# Designing a nanobody against an Actinomycetota RNA-binding protein

The target is an RNA-binding protein from Actinomycetota, or possibly one domain of it.

Target sequence: MTRRRAPRPAAEAFRVARDRVAPKTGLAAVQAAWSEALGERLAAVAKPVSERAGTLTVECVDGVWAQELDLMQEQLLGRLREELGERAPQALKFRVGRGA

The site is mostly helical. It spans target residues L38 to L42 and much of the stretch from V64 to R79, with R4 contributing from a loop.

The binder is a 119-residue nanobody, numbered sequentially along its chain rather than by an antibody scheme.

Starting sequence: QVKLQESGGGLVQPGGSLRLSCASSVPISSFATMGWYRQAPGKQRELVAGITSSGGTKYADSVKGRFTISRDDAKNTVFLQMNSLTTEDTAVYYCNAKKLTRFEIYDYWGQGTQVTVSS

A model of the two together, with the target as the first chain:
Amino acid sequence: MTRRRAPRPAAEAFRVARDRVAPKTGLAAVQAAWSEALGERLAAVAKPVSERAGTLTVECVDGVWAQELDLMQEQLLGRLREELGERAPQALKFRVGRGA
Amino acid sequence: QVKLQESGGGLVQPGGSLRLSCASSVPISSFATMGWYRQAPGKQRELVAGITSSGGTKYADSVKGRFTISRDDAKNTVFLQMNSLTTEDTAVYYCNAKKLTRFEIYDYWGQGTQVTVSS
Repeated sequence: MTRRRAPRPAAEAFRVARDRVAPKTGLAAVQAAWSEALGERLAAVAKPVSERAGTLTVECVDGVWAQELDLMQEQLLGRLREELGERAPQALKFRVGRGA
Repeated sequence: QVKLQESGGGLVQPGGSLRLSCASSVPISSFATMGWYRQAPGKQRELVAGITSSGGTKYADSVKGRFTISRDDAKNTVFLQMNSLTTEDTAVYYCNAKKLTRFEIYDYWGQGTQVTVSS
């Protein structure tokens, strides 16, 4: 049983894998670490959908979750930094949505 | 086992004050956040005030300037000072604590205490 579906092999990565010059932070890295950093309960109700200028936008299933996670922002950022180091976002922005 | 015990609710006239307390059976430094939520009949539960383990605070817009959250780690207690109360503050108030572990987030809730603002 594969919990974290295939960590995104070549379909997402790209063919230039040999000379990897990855961005300092990036949505894909955060998405790959999301469940491990924050747990499956949070992953079920909130997902990272975009990143700009160090701010990660996270879509939540409802407004109560958006409020609660915004209060916890410092702790959530700390967990992401543990998993991603300097690739972690600097801030989180929470909204209610039907993101993918 | 984590227990949160609330006190300080009751009936108060408009313009009055109440102080809610939430005592924890474990050190409150172990929680990522603690806070107060409220739910009035027919409305969604909303965050009233929250406080982080580092002392950062957040307030609902409707209570800013009137309510103050604070913590006393030595007493394992979080407080909500509620001033200039109006009838719109009438609700059941719940203490909440969240613990973020490596694998999951856990919620702990008090039983709730009724606050009624009425002439």

However plausible they look, all structures and binding effects here are computed, not measured. Each variant swaps residues in the template, meaning the best binder so far. The first template is the starting design, which has no reliably modelled position on the target.

## The three CDR loops

Would L100Y and I105T, both in CDR3, hurt how this binder sticks to the target? Yes, they are predicted to hurt. Two aliphatic side chains give way to hydroxyl-bearing ones, but neither version docks convincingly, so no contact explains the decline.

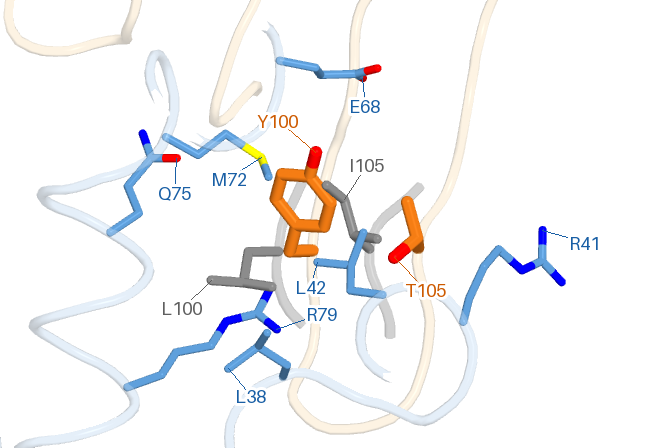
L100Y and I105T with target R41, L42, M72 and Q75, showing old side chains in gray, new ones in orange and target residues in blue. These views use one predicted model apiece and draw its polar contacts as dashes; the description keeps to bonds found in a majority of the models.

What would you expect A32R in CDR1, S54H in CDR2 and R102D in CDR3 to do to binding? They probably weaken it. A positive charge moves between loops, and a ring and an acid are added. Placement stays uncertain, and no single swap can be blamed.

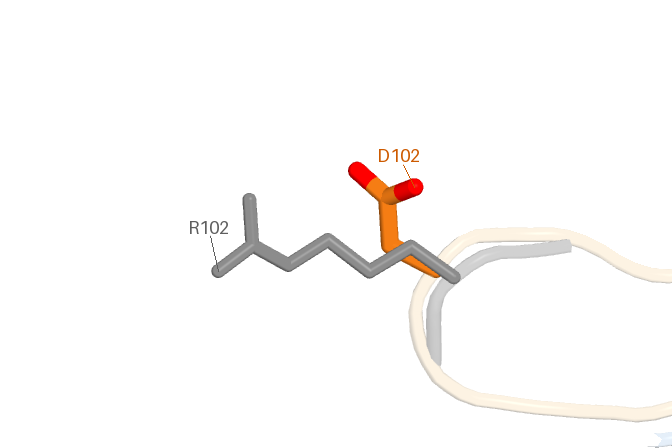
R102D, with the old binder overlaid on the new pose and no target residue near enough to draw.

In what direction, if any, would the CDR3 swaps K98R, I105T and Y106L move binding? Downward, by prediction. Position 98 stays positive while 105 and 106 shrink, and no dependable interface emerges.

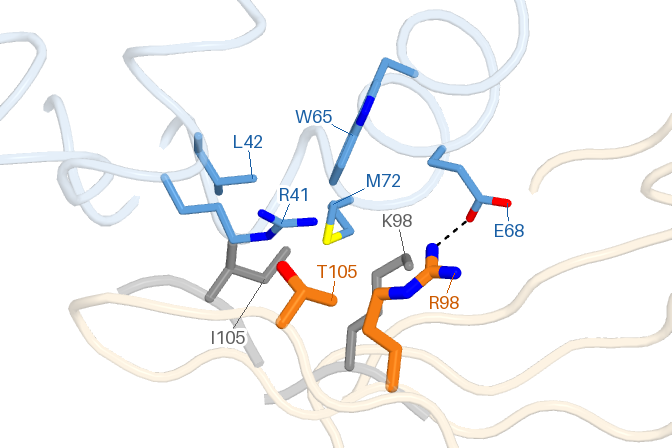
K98R and I105T with target R41, L42, W65, E68 and M72.

Are K58E in CDR2 and L100N in CDR3 expected to increase affinity? No, a decrease is expected. One reverses a charge and the other makes a greasy side chain polar. Without a trustworthy pose, the cause stays open.

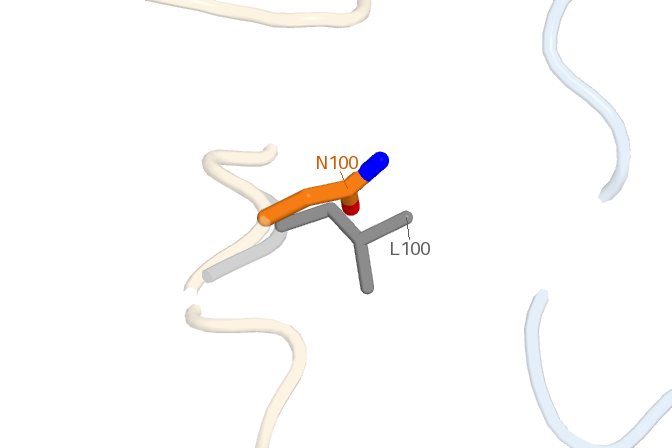
L100N, with the old binder overlaid on the new pose and no target residue within drawing range.

## CDR3 and neighboring CDR2

Are T101Q and I105L, both in CDR3, neutral as far as binding goes? Yes, they are predicted to be about neutral. Contacts do appear: the backbone of binder Q101 hydrogen-bonds to target R79, and binder L105 rests against target W65 and M72. Leucine suits that hydrophobic pair, but with no clear gain the template stays.

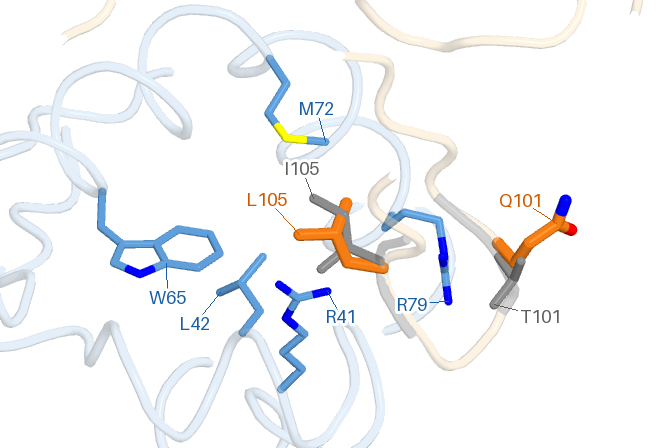
I105L and T101Q with target R41, L42, W65, M72 and R79.

Would T52H and K58M in CDR2, with T101Y in CDR3, hurt the binder's hold? Yes, a weaker hold is predicted. Rings replace two small threonines and a charge disappears, but the docking is too uncertain to say which matters.

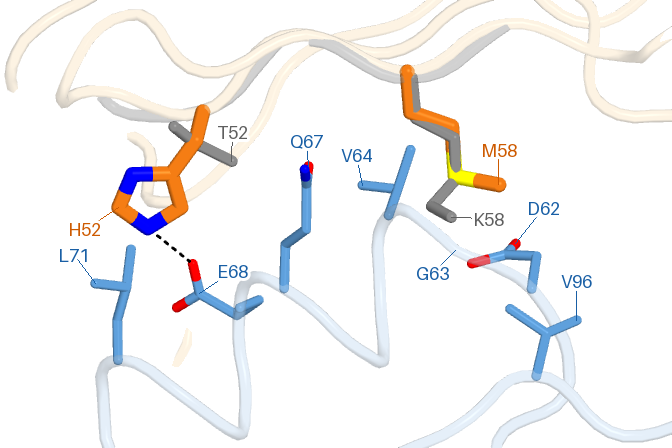
K58M and T52H with target V64, Q67, E68 and L71, the old binder overlaid on the new pose.

What would you expect I105M and Y106D in CDR3 to do to binding strength? Probably nothing much. Position 105 stays hydrophobic and 106 trades a ring for an acid. Neither version settles on the target, so this says little about either position.

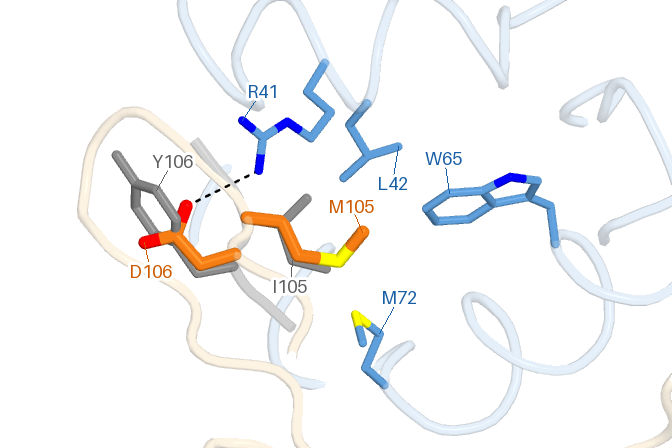
I105M and Y106D with target R41, L42, W65 and M72.

Which way, if any, would G50Q and S54Q in CDR2 move binding? The predicted direction is down. Both lengthen very small residues, which could crowd the loop, though there are no reliable contacts to confirm it.

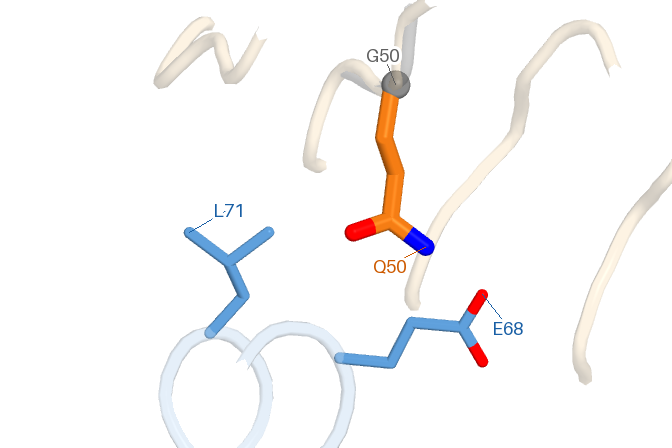
G50Q with target E68 and L71, the old binder overlaid on the new pose.

Are L100K, E104T and Y106F expected to raise affinity? No, it is expected to fall. CDR3 gains a base and loses an acid, and the binder's position remains unresolved. Every polar replacement for L100 so far has fared worse, though always alongside other swaps.

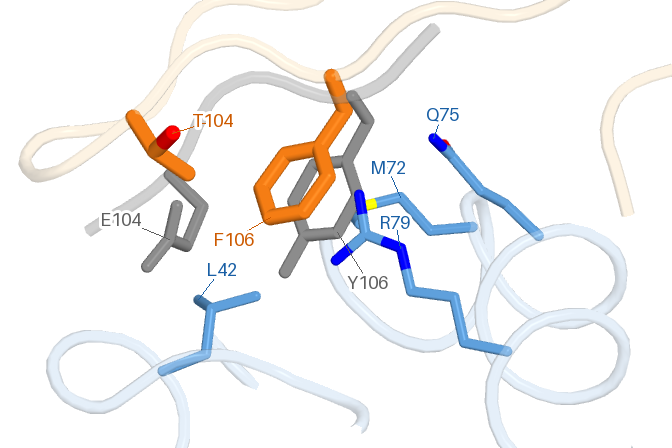
Y106F and E104T with target L42, M72, Q75 and R79, the old binder overlaid on the new pose.

## Around binder positions 33 and 52

Is T33V in CDR1 with G50R in CDR2 a neutral change? No, it is predicted to be detrimental. Valine keeps threonine's shape, whereas arginine adds bulk and charge where there was no side chain. No credible pose separates their effects.

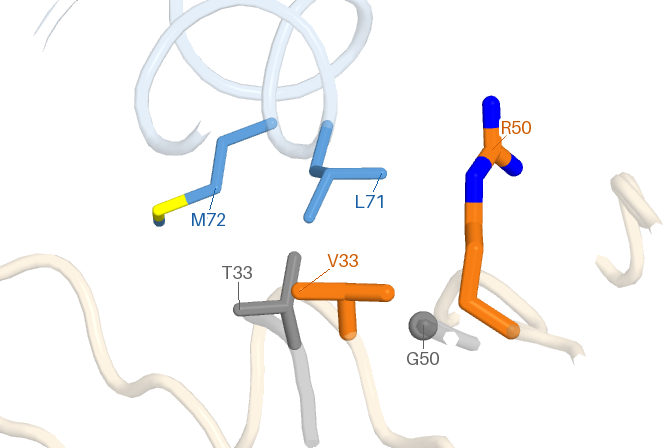
T33V and G50R with target L71 and M72.

Would T33S, T52V and D107N, one in each CDR, hurt binding? Yes, the prediction is that they do. These modest changes remove a methyl group, a hydroxyl and a charge, respectively, and leave the binder without a defined seat.

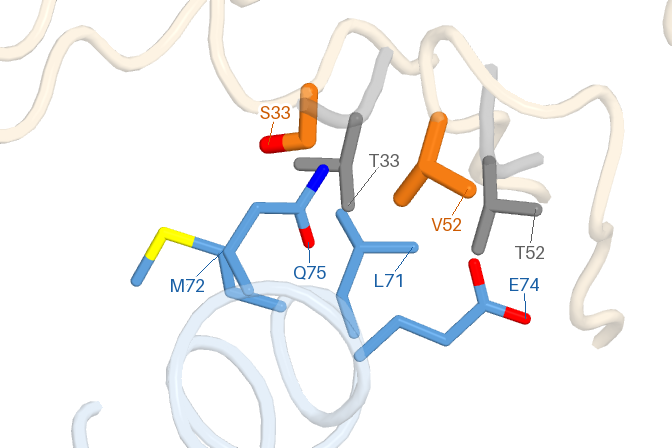
T33S and T52V with target L71, M72, E74 and Q75.

What would you expect from T52S in CDR2 together with K98M and D107S in CDR3? They probably strengthen binding, and by a large margin. A well-defined pose appears, with binder M98 lying against target E68 and M72. Binder S107 hydrogen-bonds to target E68, while binder S52 has no lasting contact.

Methionine plausibly suits the greasy surface around target M72, and serine offers E68 a donor where aspartate would repel it. Removing that charge did not suffice in the variant carrying D107N, so credit goes to the combination. All three swaps enter the template.

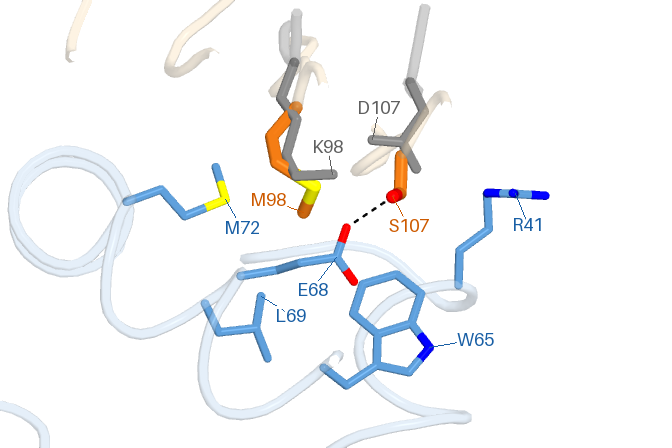
K98M and D107S with target R41, W65, E68, L69 and M72.

In what direction would T33F in CDR1, with M98K and I105T in CDR3, move binding? Sharply downward, by prediction. Binder F33 adds target E68 to its L71 and M72 contacts. Binder K98 keeps target M72, reaches W65 and forms a salt bridge with E68. Binder T105 retains its backbone bond to target R41 and touches L42, but loses isoleucine's packing against R41 and M72.

The pose shifts, breaking hydrogen bonds from binder L47 to target Q67 and from binder N96 to target E68. An attractive salt bridge apparently cannot make up for a disturbed fit.

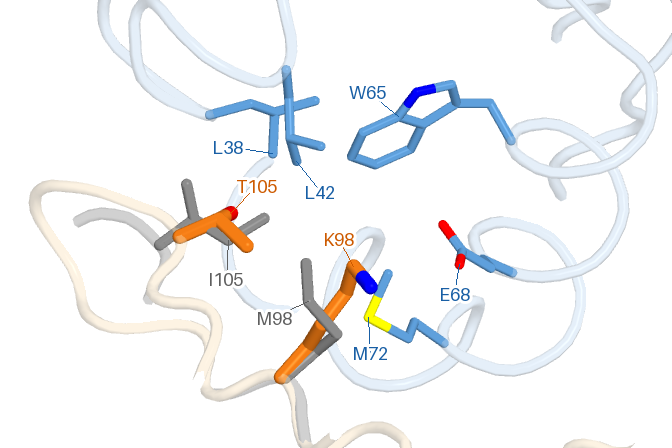
I105T and M98K with target L38, L42, W65, E68 and M72, the old binder overlaid on the new pose.

## The loops facing target Q75 and R79

Are A32Q in CDR1 and L100M in CDR3 expected to increase affinity? Yes, an increase is expected. Binder A32 touched only target Q75, and the longer glutamine reaches M72 as well. Binder M100 keeps leucine's contacts with target M72, Q75 and R79, although binder I105 stops packing against target R41. Fuller coverage of target M72 may explain the gain, and both swaps are kept.

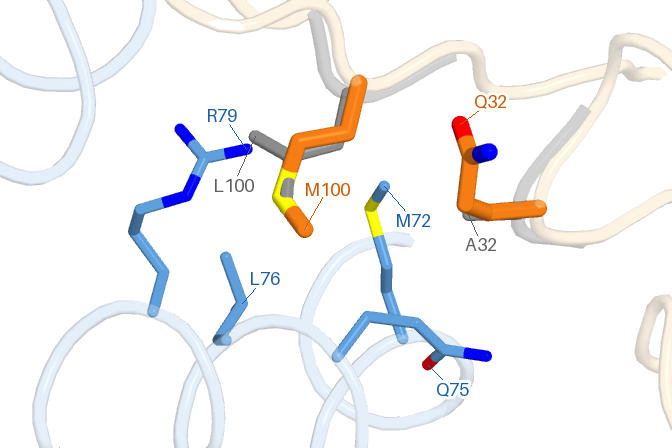
L100M and A32Q with target M72, Q75, L76 and R79.

Are the CDR3 swaps T101I, F103W and Y106K neutral for binding? No, they are predicted to be severely detrimental. Binder I101 loses the backbone hydrogen bond to target R79, and binder W103, like the phenylalanine before it, only grazes the surface. Binder K106 gives up tyrosine's contact with target R41, perhaps through charge repulsion. Binder E104, though unchanged, loses its contact with target G39 and its bonds to the backbone of E40 and R41.

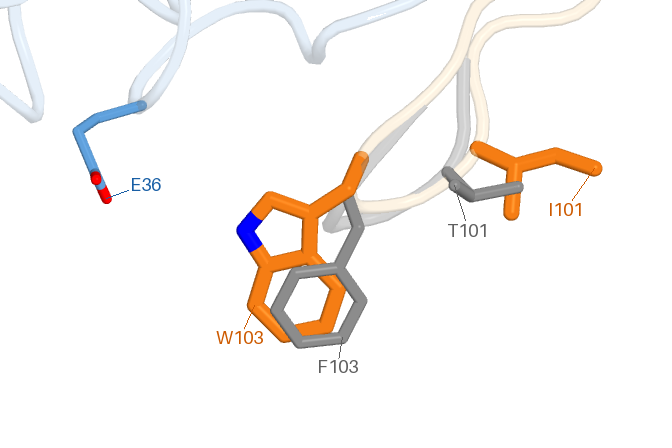
F103W and T101I with target E36.

Would I51N in CDR2 and R102D in CDR3 hurt how the binder sticks? No, they should help, according to the prediction. Binder position 51 merely brushes target L71 either way, and position 102 trades a backbone bond to target R79 for a glancing contact. The gains lie elsewhere: binder S52, S53 and the Q32 backbone now hydrogen-bond to target Q75.

The loops may settle better, and aspartate may suit target R79's positive surroundings. R102D also appeared in an earlier variant that fared worse, so any benefit may depend on context. Both swaps join the template.

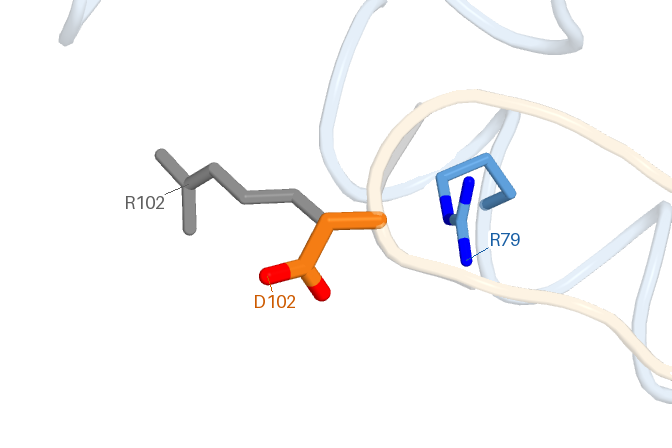
R102D with target R79.

What would you expect S53N and S54K in CDR2 to do to binding? Probably very little. Binder N53 preserves serine's hydrogen bond to target Q75, while binder K54 leans against Q75 instead of bonding to it. This edge seems to tolerate longer polar side chains, and the template stands.

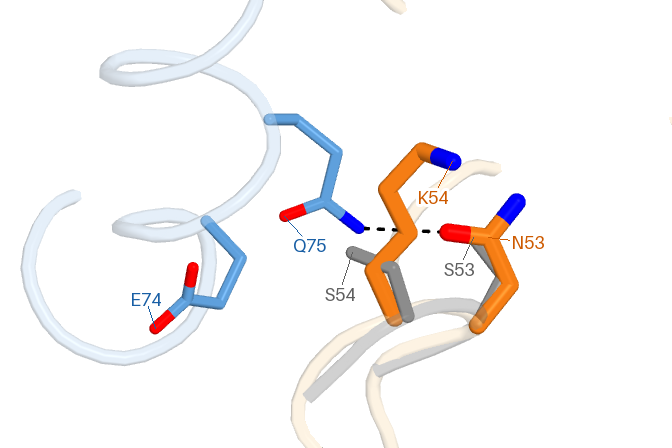
S54K and S53N with target E74 and Q75.

## CDR3 beside target R41 and E68

In what direction, if any, would N96H and E104N move binding? It is predicted to go down. Binder H96 still hydrogen-bonds to target E68 and now presses against it. Binder N104 only skims target R41, giving up glutamate's packing against G39 and R41 and its bonds to the E40 and R41 backbone.

The pose shifts: binder T33 and Y37 gain bonds to target E68, but binder Q32 loses its contact with target M72 and its bond to Q75. Asparagine may be too short to anchor the loop, though the bulkier histidine could also contribute.

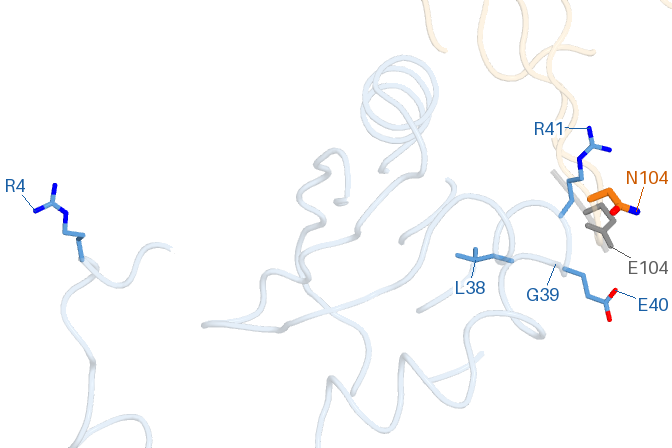
E104N with target R4, L38, G39, E40 and R41.

Are F103A and Y106L expected to increase affinity? No, essentially no change is expected. Binder A103 loses phenylalanine's contact with target R4 and just grazes L38 and G39, while binder L106 takes over tyrosine's place against target R41. Neither ring appears essential, and the template is retained.

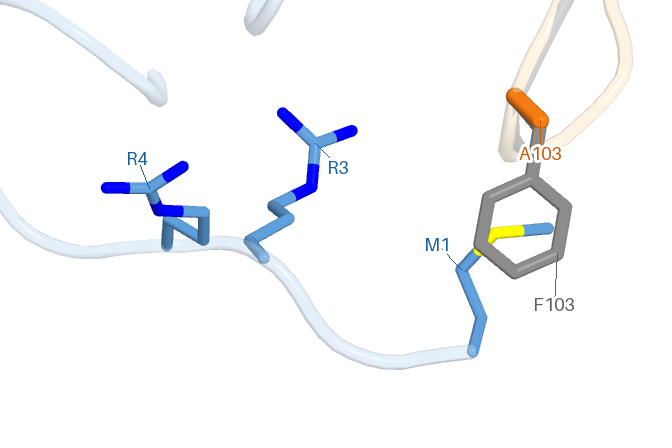
F103A with target M1, R3 and R4.

## The whole interface

The best design carries A32Q, I51N, T52S, K98M, L100M, R102D and D107S. Its interface is confidently modelled, and it is predicted to bind far better than the start.

Final sequence: QVKLQESGGGLVQPGGSLRLSCASSVPISSFQTMGWYRQAPGKQRELVAGNSSSGGTKYADSVKGRFTISRDDAKNTVFLQMNSLTTEDTAVYYCNAMKMTDFEIYSYWGQGTQVTVSS

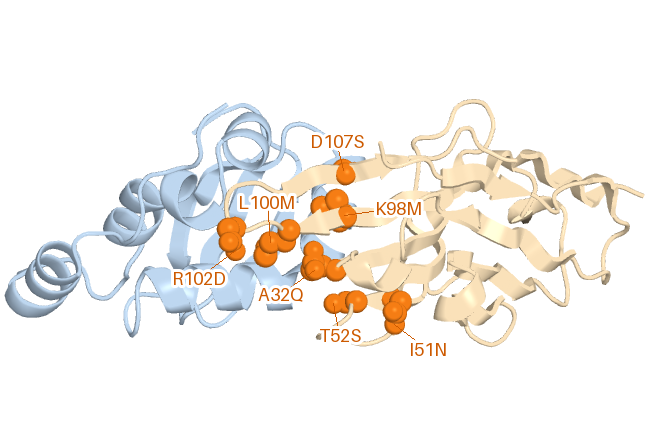
The final complex, with the target pale blue, the binder pale orange and side chains that differ from the start as orange spheres.

The predictions favor covering target M72 with hydrophobic side chains at binder positions 98, 100 and 105, flanked by Q32 and T33. Around this patch they favor neutral hydrogen-bonding partners: binder N96 and S107 for target E68, and small polar residues at 52 to 54 for target Q75.

At the rim, binder E104 grips the backbone of target E40 and R41, and the backbones of binder T101 and I105 bond to target R79 and R41, respectively. Binder K58 pairs with target D70. The framework also takes part, with binder R45 and L47 bonding through their backbones to target Q67, and W109 resting against target V64 and E68. Position 106 seems content with tyrosine or leucine, and 103 can be small.

Since the swaps always came in groups, the cautions are inferences. The predictions disfavor lysine at binder positions 98 and 106, aspartate at 107, threonine at 105, a shortened side chain at 104, and added bulk at 33 or 96 that may displace the pose.